# Side-chain changes at an antibody interface with the Fyn SH2 domain

The target was the SH2 domain of human tyrosine-protein kinase Fyn: WYFGKLGRKDAERQLLSFGNPRGTFLIRESETTKGAYSLSIRDWDDMKGDHVKHYKIRKLDNGGYYITTRAQFETLQQLVQHYSERAAGLCCRLVVPC

The starting antibody Fv, numbered sequentially along each chain, was: VH: QVQLQQPGTDLVKPGASVKLSCKASGYSSTFRFTHWVKQRPGQGLEWIGNIFHLNGHTNQNEKFKNKATLTVDKSSSTAYMHLSSLTSEDSAVYYCAIDVNDKDYWGQGTTLTVSS VL: DIVMTQSQKFMSTSVGDRVSVTCKASQNDLDFVAWYQQKPGQSPKALIYSISRRESGVPDRFTGSGSGTDFTLTISDVQSEDLTEYFCEQYDSDTTTFGGGTKLEIK

A model of the two together, with the target as the first chain:
């Protein structure tokens, strides 16, 4: 699921490709913040149709990853596992890597 | 059991400083934020700031930038808030709070009274 | 800073009623809004996180909803123990803000 230096627009193009179900996701480097990542998720709803939602993942020196200060993880793998088991306030659950 | 232990009361004089404590037990606090919240009598909740236990990283409400200093002692799993130059405006209940596995936990609060 | 406004400080209701507590944000498109209940002399208790997700152990008569700038905590079939104070909170940014609170009172 880790795509490195993939840009936001390129992430959207890959996630919106034919055959990717709702909950297809990837993690990429943040374009704007060194040491941060972005979680990009393909979602669908009646209002927007197919779209991609982006969440900033913050990383603290010596570890610690979080999208909000209310749920924190030691590794990106733990973050992915947590949000794969439940949406927990994201637009949808992480279902399958892109 | 996840628990946050705070002293129940503290009485201090105007102009003094105080260091409030919040001791975590029943979980590993290393990769967690501890949040601090102020509530004056009959008033709402005011977020003061938070601190990440691993490295002492803080986010803080600008209103409290010159009033409150947040620290941690990793060896004792204890967060501290130092309040300086106390006035009657600082008389309040001070809560600490943490989230573990998407569940919210609060200390019982420390009632600080600033009085002559 | 993102300001959270609870325009009604007090609301009257009766046991068995349906009541809605509202909260308005100064910024659009928040994803992370929570609701807290606080009884006199007690610590706040989280009811709702991430706009609409119920905390573990919270009765299903409590529901959260909203989008854009407008967020709502709805209590269906109000119980006597629900006649207390409610706060909204945004934690979308690294700096958290609370609404001013709304007290539910018996009619």
């Amino acid at each position: 699921w880790y795509f490195g230096k993939l840009g936001r627009k390129d992430a959207e193009r890959q996630l919106l490709s034919f055959g990717n179900p709702r909950g297809t996701f990837l993690i990429r480097e943040s374009e704007t913040t060194k040491g941060a990542y972005s979680l990009s998720i393909r979602d669908w709803d009646d209002m927007k149709g197919d779209h991609v939602k982006h969440y900033k993942i913050r990383k603290l020196d010596n570890g610690g990853y979080y999208i909000t200060t209310r749920a924190q993880f030691e590794t990106l793998q733990q973050l992915v596992q947590h949000y794969s088991e439940r949406a927990a306030g994201l637009c949808c659950r992480l279902v399958v890597p892109c | 059991q996840v628990q946050l232990q705070q002293p129940g009361t503290d009485l201090v004089k105007p102009g003094a400083s105080v260091k409030l404590s919040c001791k975590a037990s029943g979980y590993s606090s290393t990769f967690r934020f501890t949040h601090w919240v102020k509530q004056r009598p009959g008033q709402g909740l005011e977020w003061i700031g938070n601190i990440f236990h691993l490295n002492g990283h803080t986010n803080q409400n600008e209103k409290f930038k010159n009033k409150a200093t947040l620290t941690v002692d990793k060896s004792s799993s204890t967060a501290y808030m130092h309040l300086s130059s106390l006035t009657s405006e600082d008389s309040a209940v001070y809560y600490c709070a943490i989230d573990v596995n998407d569940k919210d936990y609060w200390g019982q609060g420390t009632t600080l009274t600033v009085s002559s | 800073d993102i300001v959270m406004t609870q325009s009604q400080k007090f609301m009257s209701t009766s046991v068995g009623d349906r009541v809605s507590v509202t909260c308005k944000a100064s910024q659009n498109d928040l994803d992370f809004v929570a609701w807290y209940q606080q009884k006199p002399g007690q610590s706040p208790k989280a009811l709702i996180y991430s706009i609409s997700r119920r905390e573990s152990g919270v009765p299903d008569r409590f529901t959260g909803s909203g989008s854009g700038t407008d967020f709502t905590l709805t209590i269906s079939d109000v119980q006597s123990e629900d006649l207390t104070e409610y706060f909204c909170e945004q934690y979308d940014s690294d700096t958290t803000t609370f609404g001013g609170g709304t007290k539910l009172e018996i009619k």

All structures and binding effects described here were predicted by computation, and none was measured.

## Trial 1

Heavy-chain R32H with light-chain F32G and Y91W was predicted to bind more weakly than the starting design, which remained the template. Heavy-chain H32 lost the arginine's hydrogen bond to the target Q72 backbone. Light-chain F32 had covered target Y55, I67 and T68, which glycine, lacking a side chain, left bare. Light-chain W91 kept target R70 but lost T68.

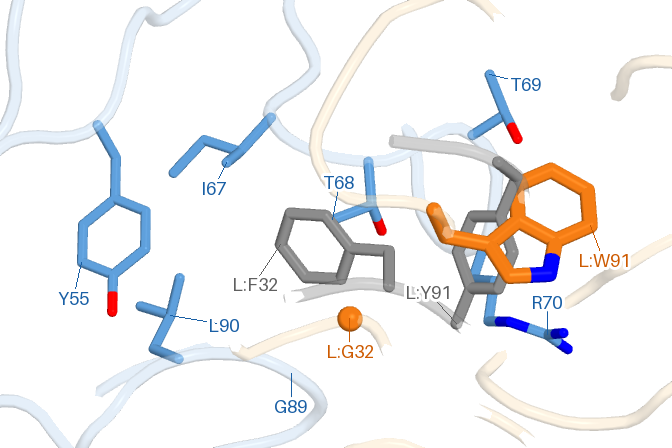
Light-chain F32G and Y91W near target Y55, I67, T68 and R70, with old side chains in gray, new ones in orange and target residues in blue. In every panel, a dashed line is a polar contact in that particular model; only those that persist from model to model count as bonds in the text.

## Trial 2

Together, heavy-chain F52Y and light-chain F32Y were expected to hurt badly. No reliable binding arrangement emerged. In the template, heavy-chain F52 in CDR-H2 rested against target L60, G64 and Q72. Each change added a hydroxyl to a packed ring, and burying one without a partner can be costly, but neither could be blamed alone.

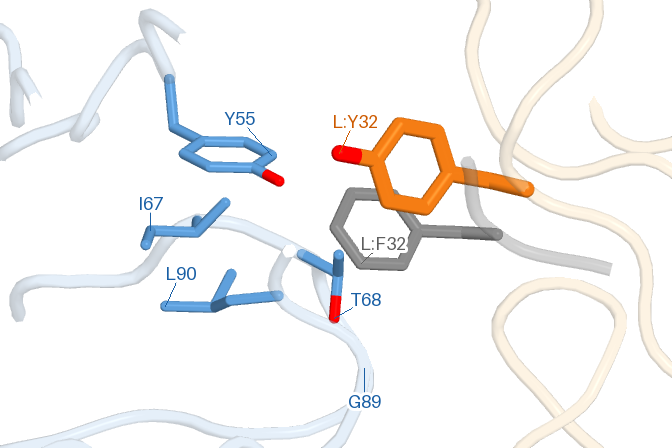
Light-chain F32Y, with the variant laid onto the template's pose, beside target Y55, I67 and T68.

## Trial 3

Heavy-chain D99T with light-chain S50M and D94Y was expected to reduce affinity sharply. The variant could not be placed on the target with confidence. It gave up the salt bridges from heavy-chain D99 to target R70 and from light-chain D94 to target R58, and put a long methionine where serine had met target G89. Lost charge pairing or crowding might have been responsible.

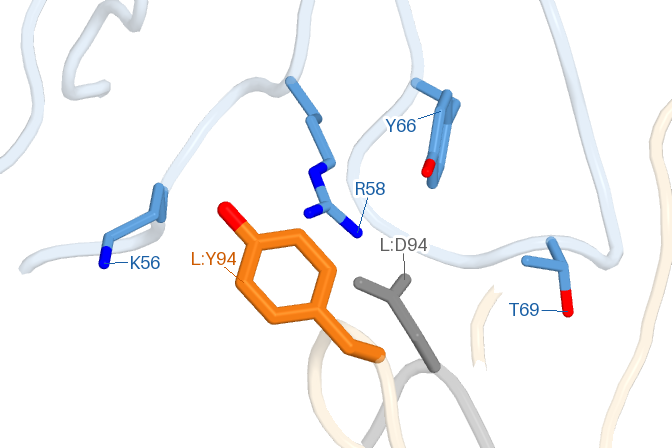
Light-chain D94Y with target K56, R58, Y66 and T69.

## Trial 4

The variant carrying heavy-chain F33L and D102S was predicted to bind more weakly. In CDR-H1, F33 had spanned target Y66, T69 and Q72, whereas the smaller leucine met T69 and R70. In CDR-H3, the short, neutral serine lost the aspartate's hydrogen bond to target H82 and its salt bridge with R86.

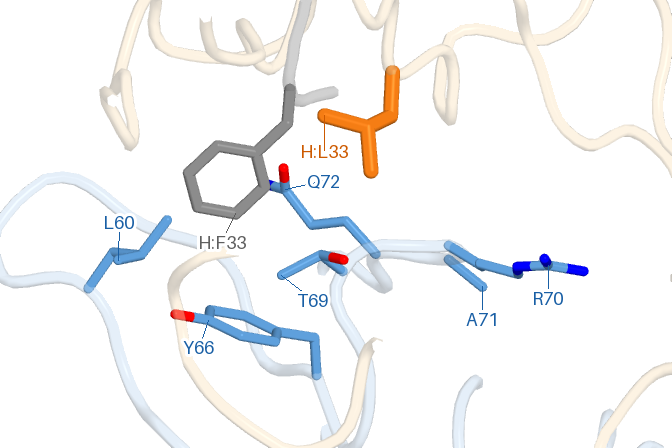
Heavy-chain F33L among target Y66, T69, R70 and Q72.

## Trial 5

Combining heavy-chain F31L and F33L with light-chain S50G was expected to hurt. Heavy-chain F31 had lain against target G63, G64 and E74, but leucine found no lasting partner, and heavy-chain L33 reached only target R70. Light-chain G50 merely grazed target G89. The lost packing suggested that CDR-H1 needed broad rings to cover this surface.

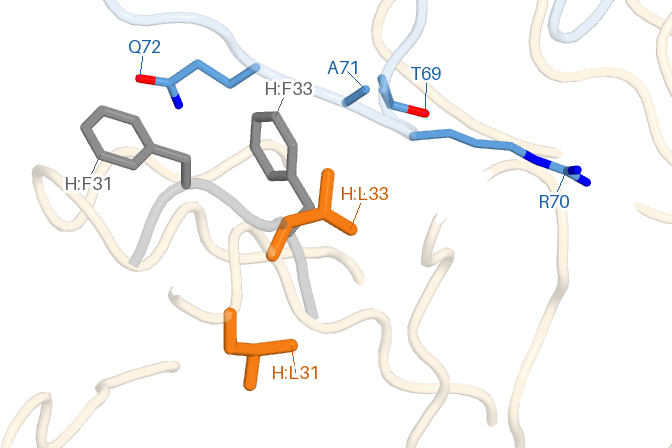
Heavy-chain F31L and F33L, with the template laid onto the new pose, near target T69, R70 and Q72.

## Trial 6

Heavy-chain D99N and light-chain R53N were together expected to enhance affinity, and this variant became the template. Heavy-chain N99, similar in shape to aspartate but neutral, still packed against target R70 without the salt bridge. That arginine now paired with light-chain E55, so the lost charge may have been redundant. Light-chain R53 had only skirted target residues 87 to 90, and after its replacement the nearby light-chain F32 also reached target L90.

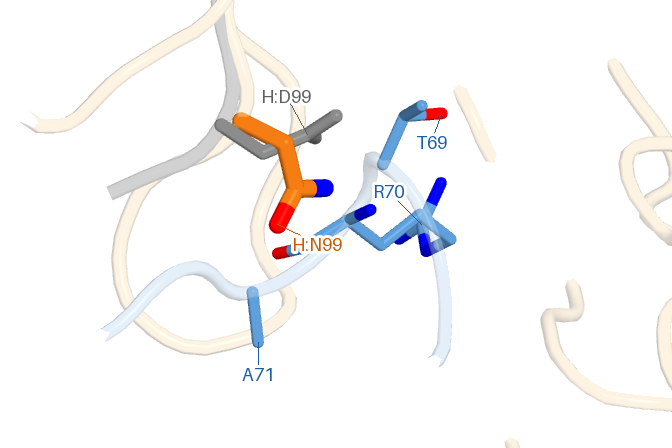
Heavy-chain D99N beside target T69, R70 and A71.

## Trial 7

With light-chain E55R, Y91G and D94Y, binding was predicted to be much weaker than for the new template. The modelling gave no dependable complex. E55R put a positive charge where an acid had paired with target R70, and Y91G removed a ring from target T68 and R70. D94Y took away the acid that engaged target R58 and Y66. Repulsion and lost packing were both plausible causes.

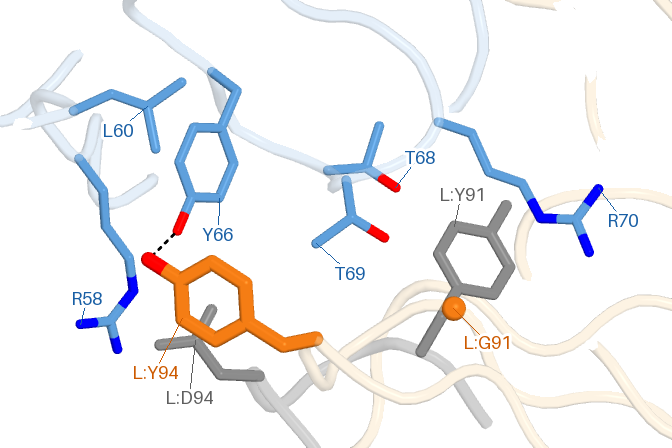
Light-chain D94Y and Y91G near target R58, Y66, T68 and R70.

## Trial 8

A large reduction in affinity was expected from heavy-chain N101S with light-chain F32I and Y49F. Of the target patch formed by Y55, I67, T68 and L90, the branched light-chain I32 held only T68. Light-chain Y49, a framework residue, had packed against target R70 and A88, while phenylalanine only brushed R86. Heavy-chain position 101 made little contact before or after, so the light-chain losses seemed the likelier cause.

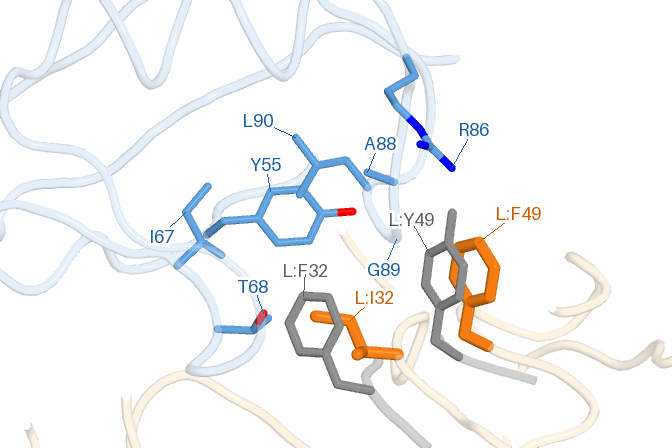
Light-chain F32I and Y49F with target Y55, I67, T68, A88 and L90.

## Trial 9

Heavy-chain L54I paired with light-chain F32Y was predicted to bind far more weakly. Heavy-chain L54 had rested on target G63, but isoleucine, which branches closer to the backbone, scarcely reached N62. Light-chain Y32 retained target I67 and T68 while losing Y55 and L90. Chemically conservative changes thus appeared able to disturb a close fit.

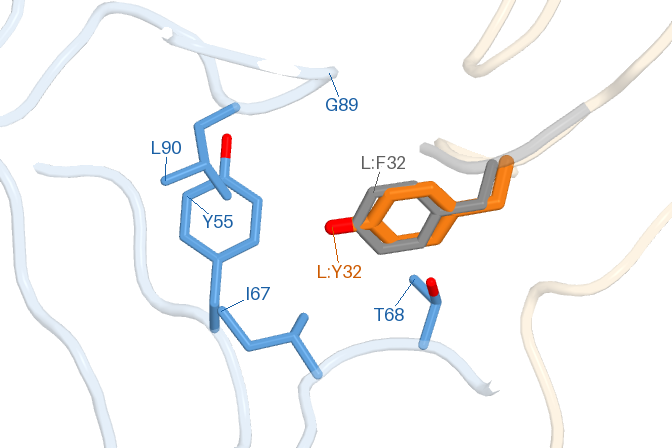
Light-chain F32Y facing target Y55, I67, T68 and L90.

## Trial 10

Light-chain S50M and Y91T were expected to hurt considerably. Methionine extended the serine's contact with target G89 to L90, but threonine lost the tyrosine's hold on target T68 and R70. Heavy-chain F52 and H57 and light-chain F32 also shed contacts, suggesting that the interface had shifted more widely.

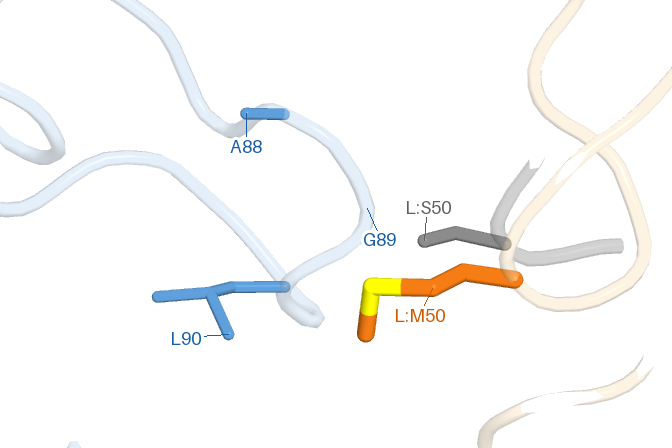
Light-chain S50M next to target A88, G89 and L90.

## Trial 11

Weaker binding was predicted for heavy-chain N50L with light-chain E55G and D94L. Heavy-chain L50 packed against target T69, which asparagine had hardly reached. Light-chain G55 lost the salt bridge to target R70, although light-chain E89 formed one instead. Light-chain L94 leaned on target Y66 but could neither hydrogen-bond to it nor pair with R58, a loss that may have outweighed the added hydrophobic contact.

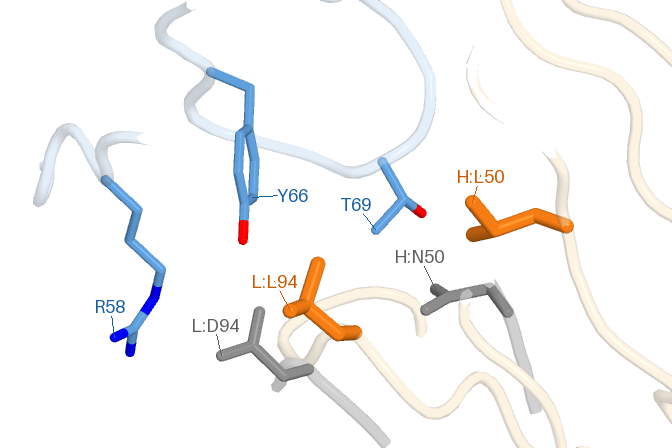
Light-chain D94L and heavy-chain N50L with target R58, Y66 and T69.

## Trial 12

Heavy-chain F31W and D102Y with light-chain Y49W were expected to help, and all were carried into the next template. Heavy-chain W31 left target G63 but spread across G64, Q72, F73 and E74. Heavy-chain Y102 gave up the salt bridge to target R86, kept a hydrogen bond to H82 and packed against R70, H82 and A88. Light-chain W49 held target A88 but not R70. Broader aromatic coverage probably outweighed the lost charge pairs, which included light-chain E55 with target R70, though no single change could be credited.

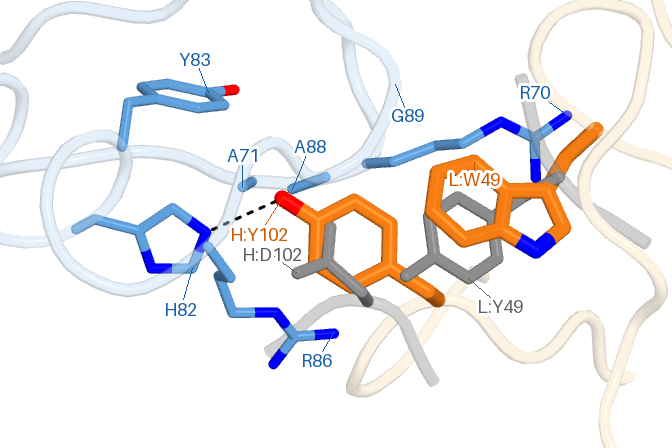
Heavy-chain D102Y and light-chain Y49W around target R70, H82, R86 and A88.

## Trial 13

Against this template, heavy-chain Y102V with light-chain Y91W was expected to reduce affinity greatly. Valine lost the tyrosine's packing and its hydrogen bond to target H82, and only brushed R70. Light-chain W91 still covered target T68 and R70 but lacked the hydrogen bond that Y91 had been making to R70. Hydrophobic contact alone seemed a poor substitute at these partly polar sites.

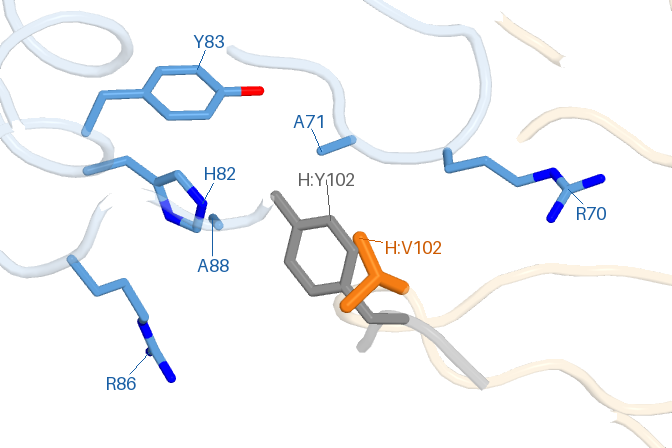
Heavy-chain Y102V near target R70, H82 and A88.

## Trial 14

Introducing heavy-chain N101F and D104H was expected to hurt. Neither asparagine nor phenylalanine at position 101 engaged the target consistently, so the new ring added no packing. Histidine, usually neutral, lost the salt bridge from D104 to target R70, and light-chain Y91 also lost its hydrogen bond there. Poorer polar pairing of that arginine was a possible explanation.

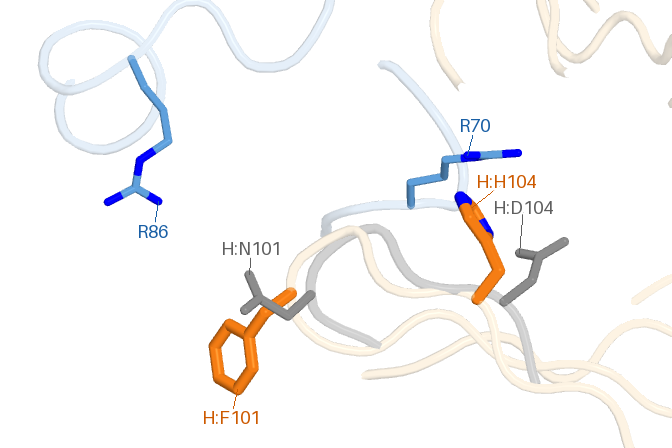
Heavy-chain D104H and N101F with target R70 and R86.

## Trial 15

The combination of heavy-chain N55K with light-chain F32Y and Y91E was predicted to bind more weakly. Heavy-chain K55 traded a hydrogen bond to the target D61 backbone for packing on N62. Light-chain Y32 kept most of the phenylalanine's contacts this time, exchanging target L90 for G89. Light-chain E91 formed a salt bridge with target R70, but that apparently did not make up for the lost ring against T68 and R70 and the other changes.

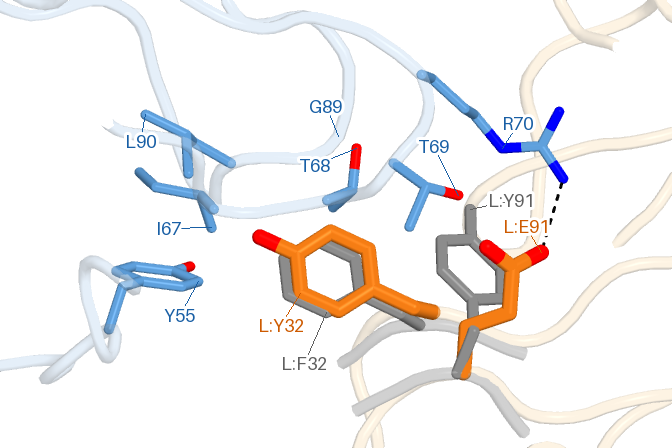
Light-chain F32Y and Y91E near target Y55, I67, T68, R70 and G89.

## Trial 16

Tighter binding was predicted for heavy-chain N55V with light-chain Y91D and T96H, and these changes were kept. Where the tyrosine had met target T68 and R70, light-chain D91 formed salt bridges with both R58 and R70 and packed against T68 and T69. It also hydrogen-bonded to the side chain and backbone of target T69 and, through its own backbone, to R58. Being shorter than glutamate may have let it fit this network.

Light-chain H96 packed against target T69, where threonine had made no lasting contact. Heavy-chain V55, like the lysine before it, exchanged the bond to target D61 for packing on N62, and heavy-chain D104 lost its bridge to target R70. The gain belonged to the combination, with the new polar network a likely contributor.

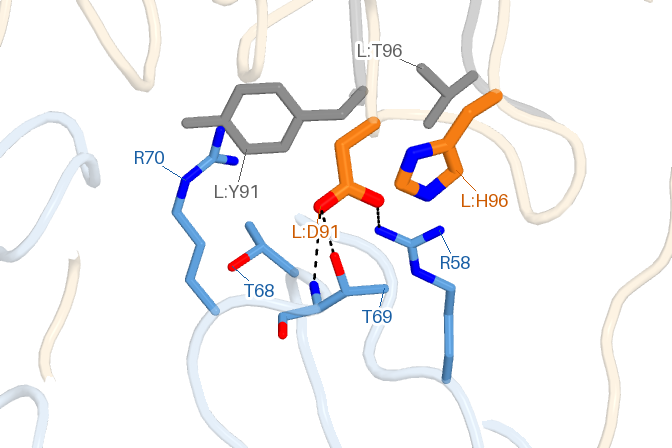
Light-chain Y91D and T96H among target R58, T68, T69 and R70.

## The final design and the target's preferences

The best design overall came from trial 16: VH: QVQLQQPGTDLVKPGASVKLSCKASGYSSTWRFTHWVKQRPGQGLEWIGNIFHLVGHTNQNEKFKNKATLTVDKSSSTAYMHLSSLTSEDSAVYYCAINVNYKDYWGQGTTLTVSS VL: DIVMTQSQKFMSTSVGDRVSVTCKASQNDLDFVAWYQQKPGQSPKALIWSISNRESGVPDRFTGSGSGTDFTLTISDVQSEDLTEYFCEQDDSDTHTFGGGTKLEIK

It carried heavy-chain F31W, N55V, D99N and D102Y and light-chain Y49W, R53N, Y91D and T96H. It was predicted to bind far more tightly than the starting design, with a confidently modelled interface.

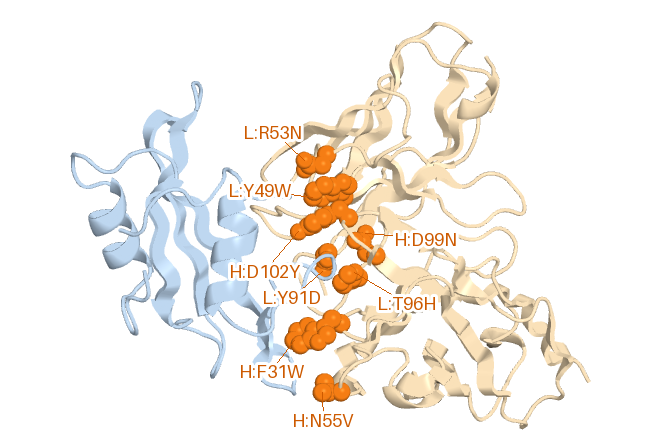
The whole final complex, with the target in pale blue, the binder in pale orange and side chains that differ from the start as orange spheres.

Because changes were always made in groups, the preferences at individual positions remained inferences. The predictions favored acids in CDR-L3 facing the target's arginines: light-chain D91 linking target R58, T69 and R70, and light-chain D94 at R58. Heavy-chain H35 and light-chain H96 supported this polar center at target T69. Placement seemed to matter more than total charge, since neutral heavy-chain N99 was accommodated beside target R70.

Around that center, the predictions favored aromatic side chains. Heavy-chain W31 covered target Q72 to E74, and heavy-chain F33 and F52 met target L60 and Q72. Heavy-chain Y102 offered both a ring and a hydrogen bond to target H82. Light-chain F32 covered target Y55, I67, T68 and L90, and light-chain W49 lay against target R70 and A88.

The predictions disfavored variants with small or aliphatic replacements at heavy-chain 31, 33 or 102, and every variant that replaced light-chain F32, D94 or S50. At light-chain 91, variants with tryptophan, glycine, threonine or glutamate all fared worse than their templates, leaving a short acid as the favored choice between the target's arginines.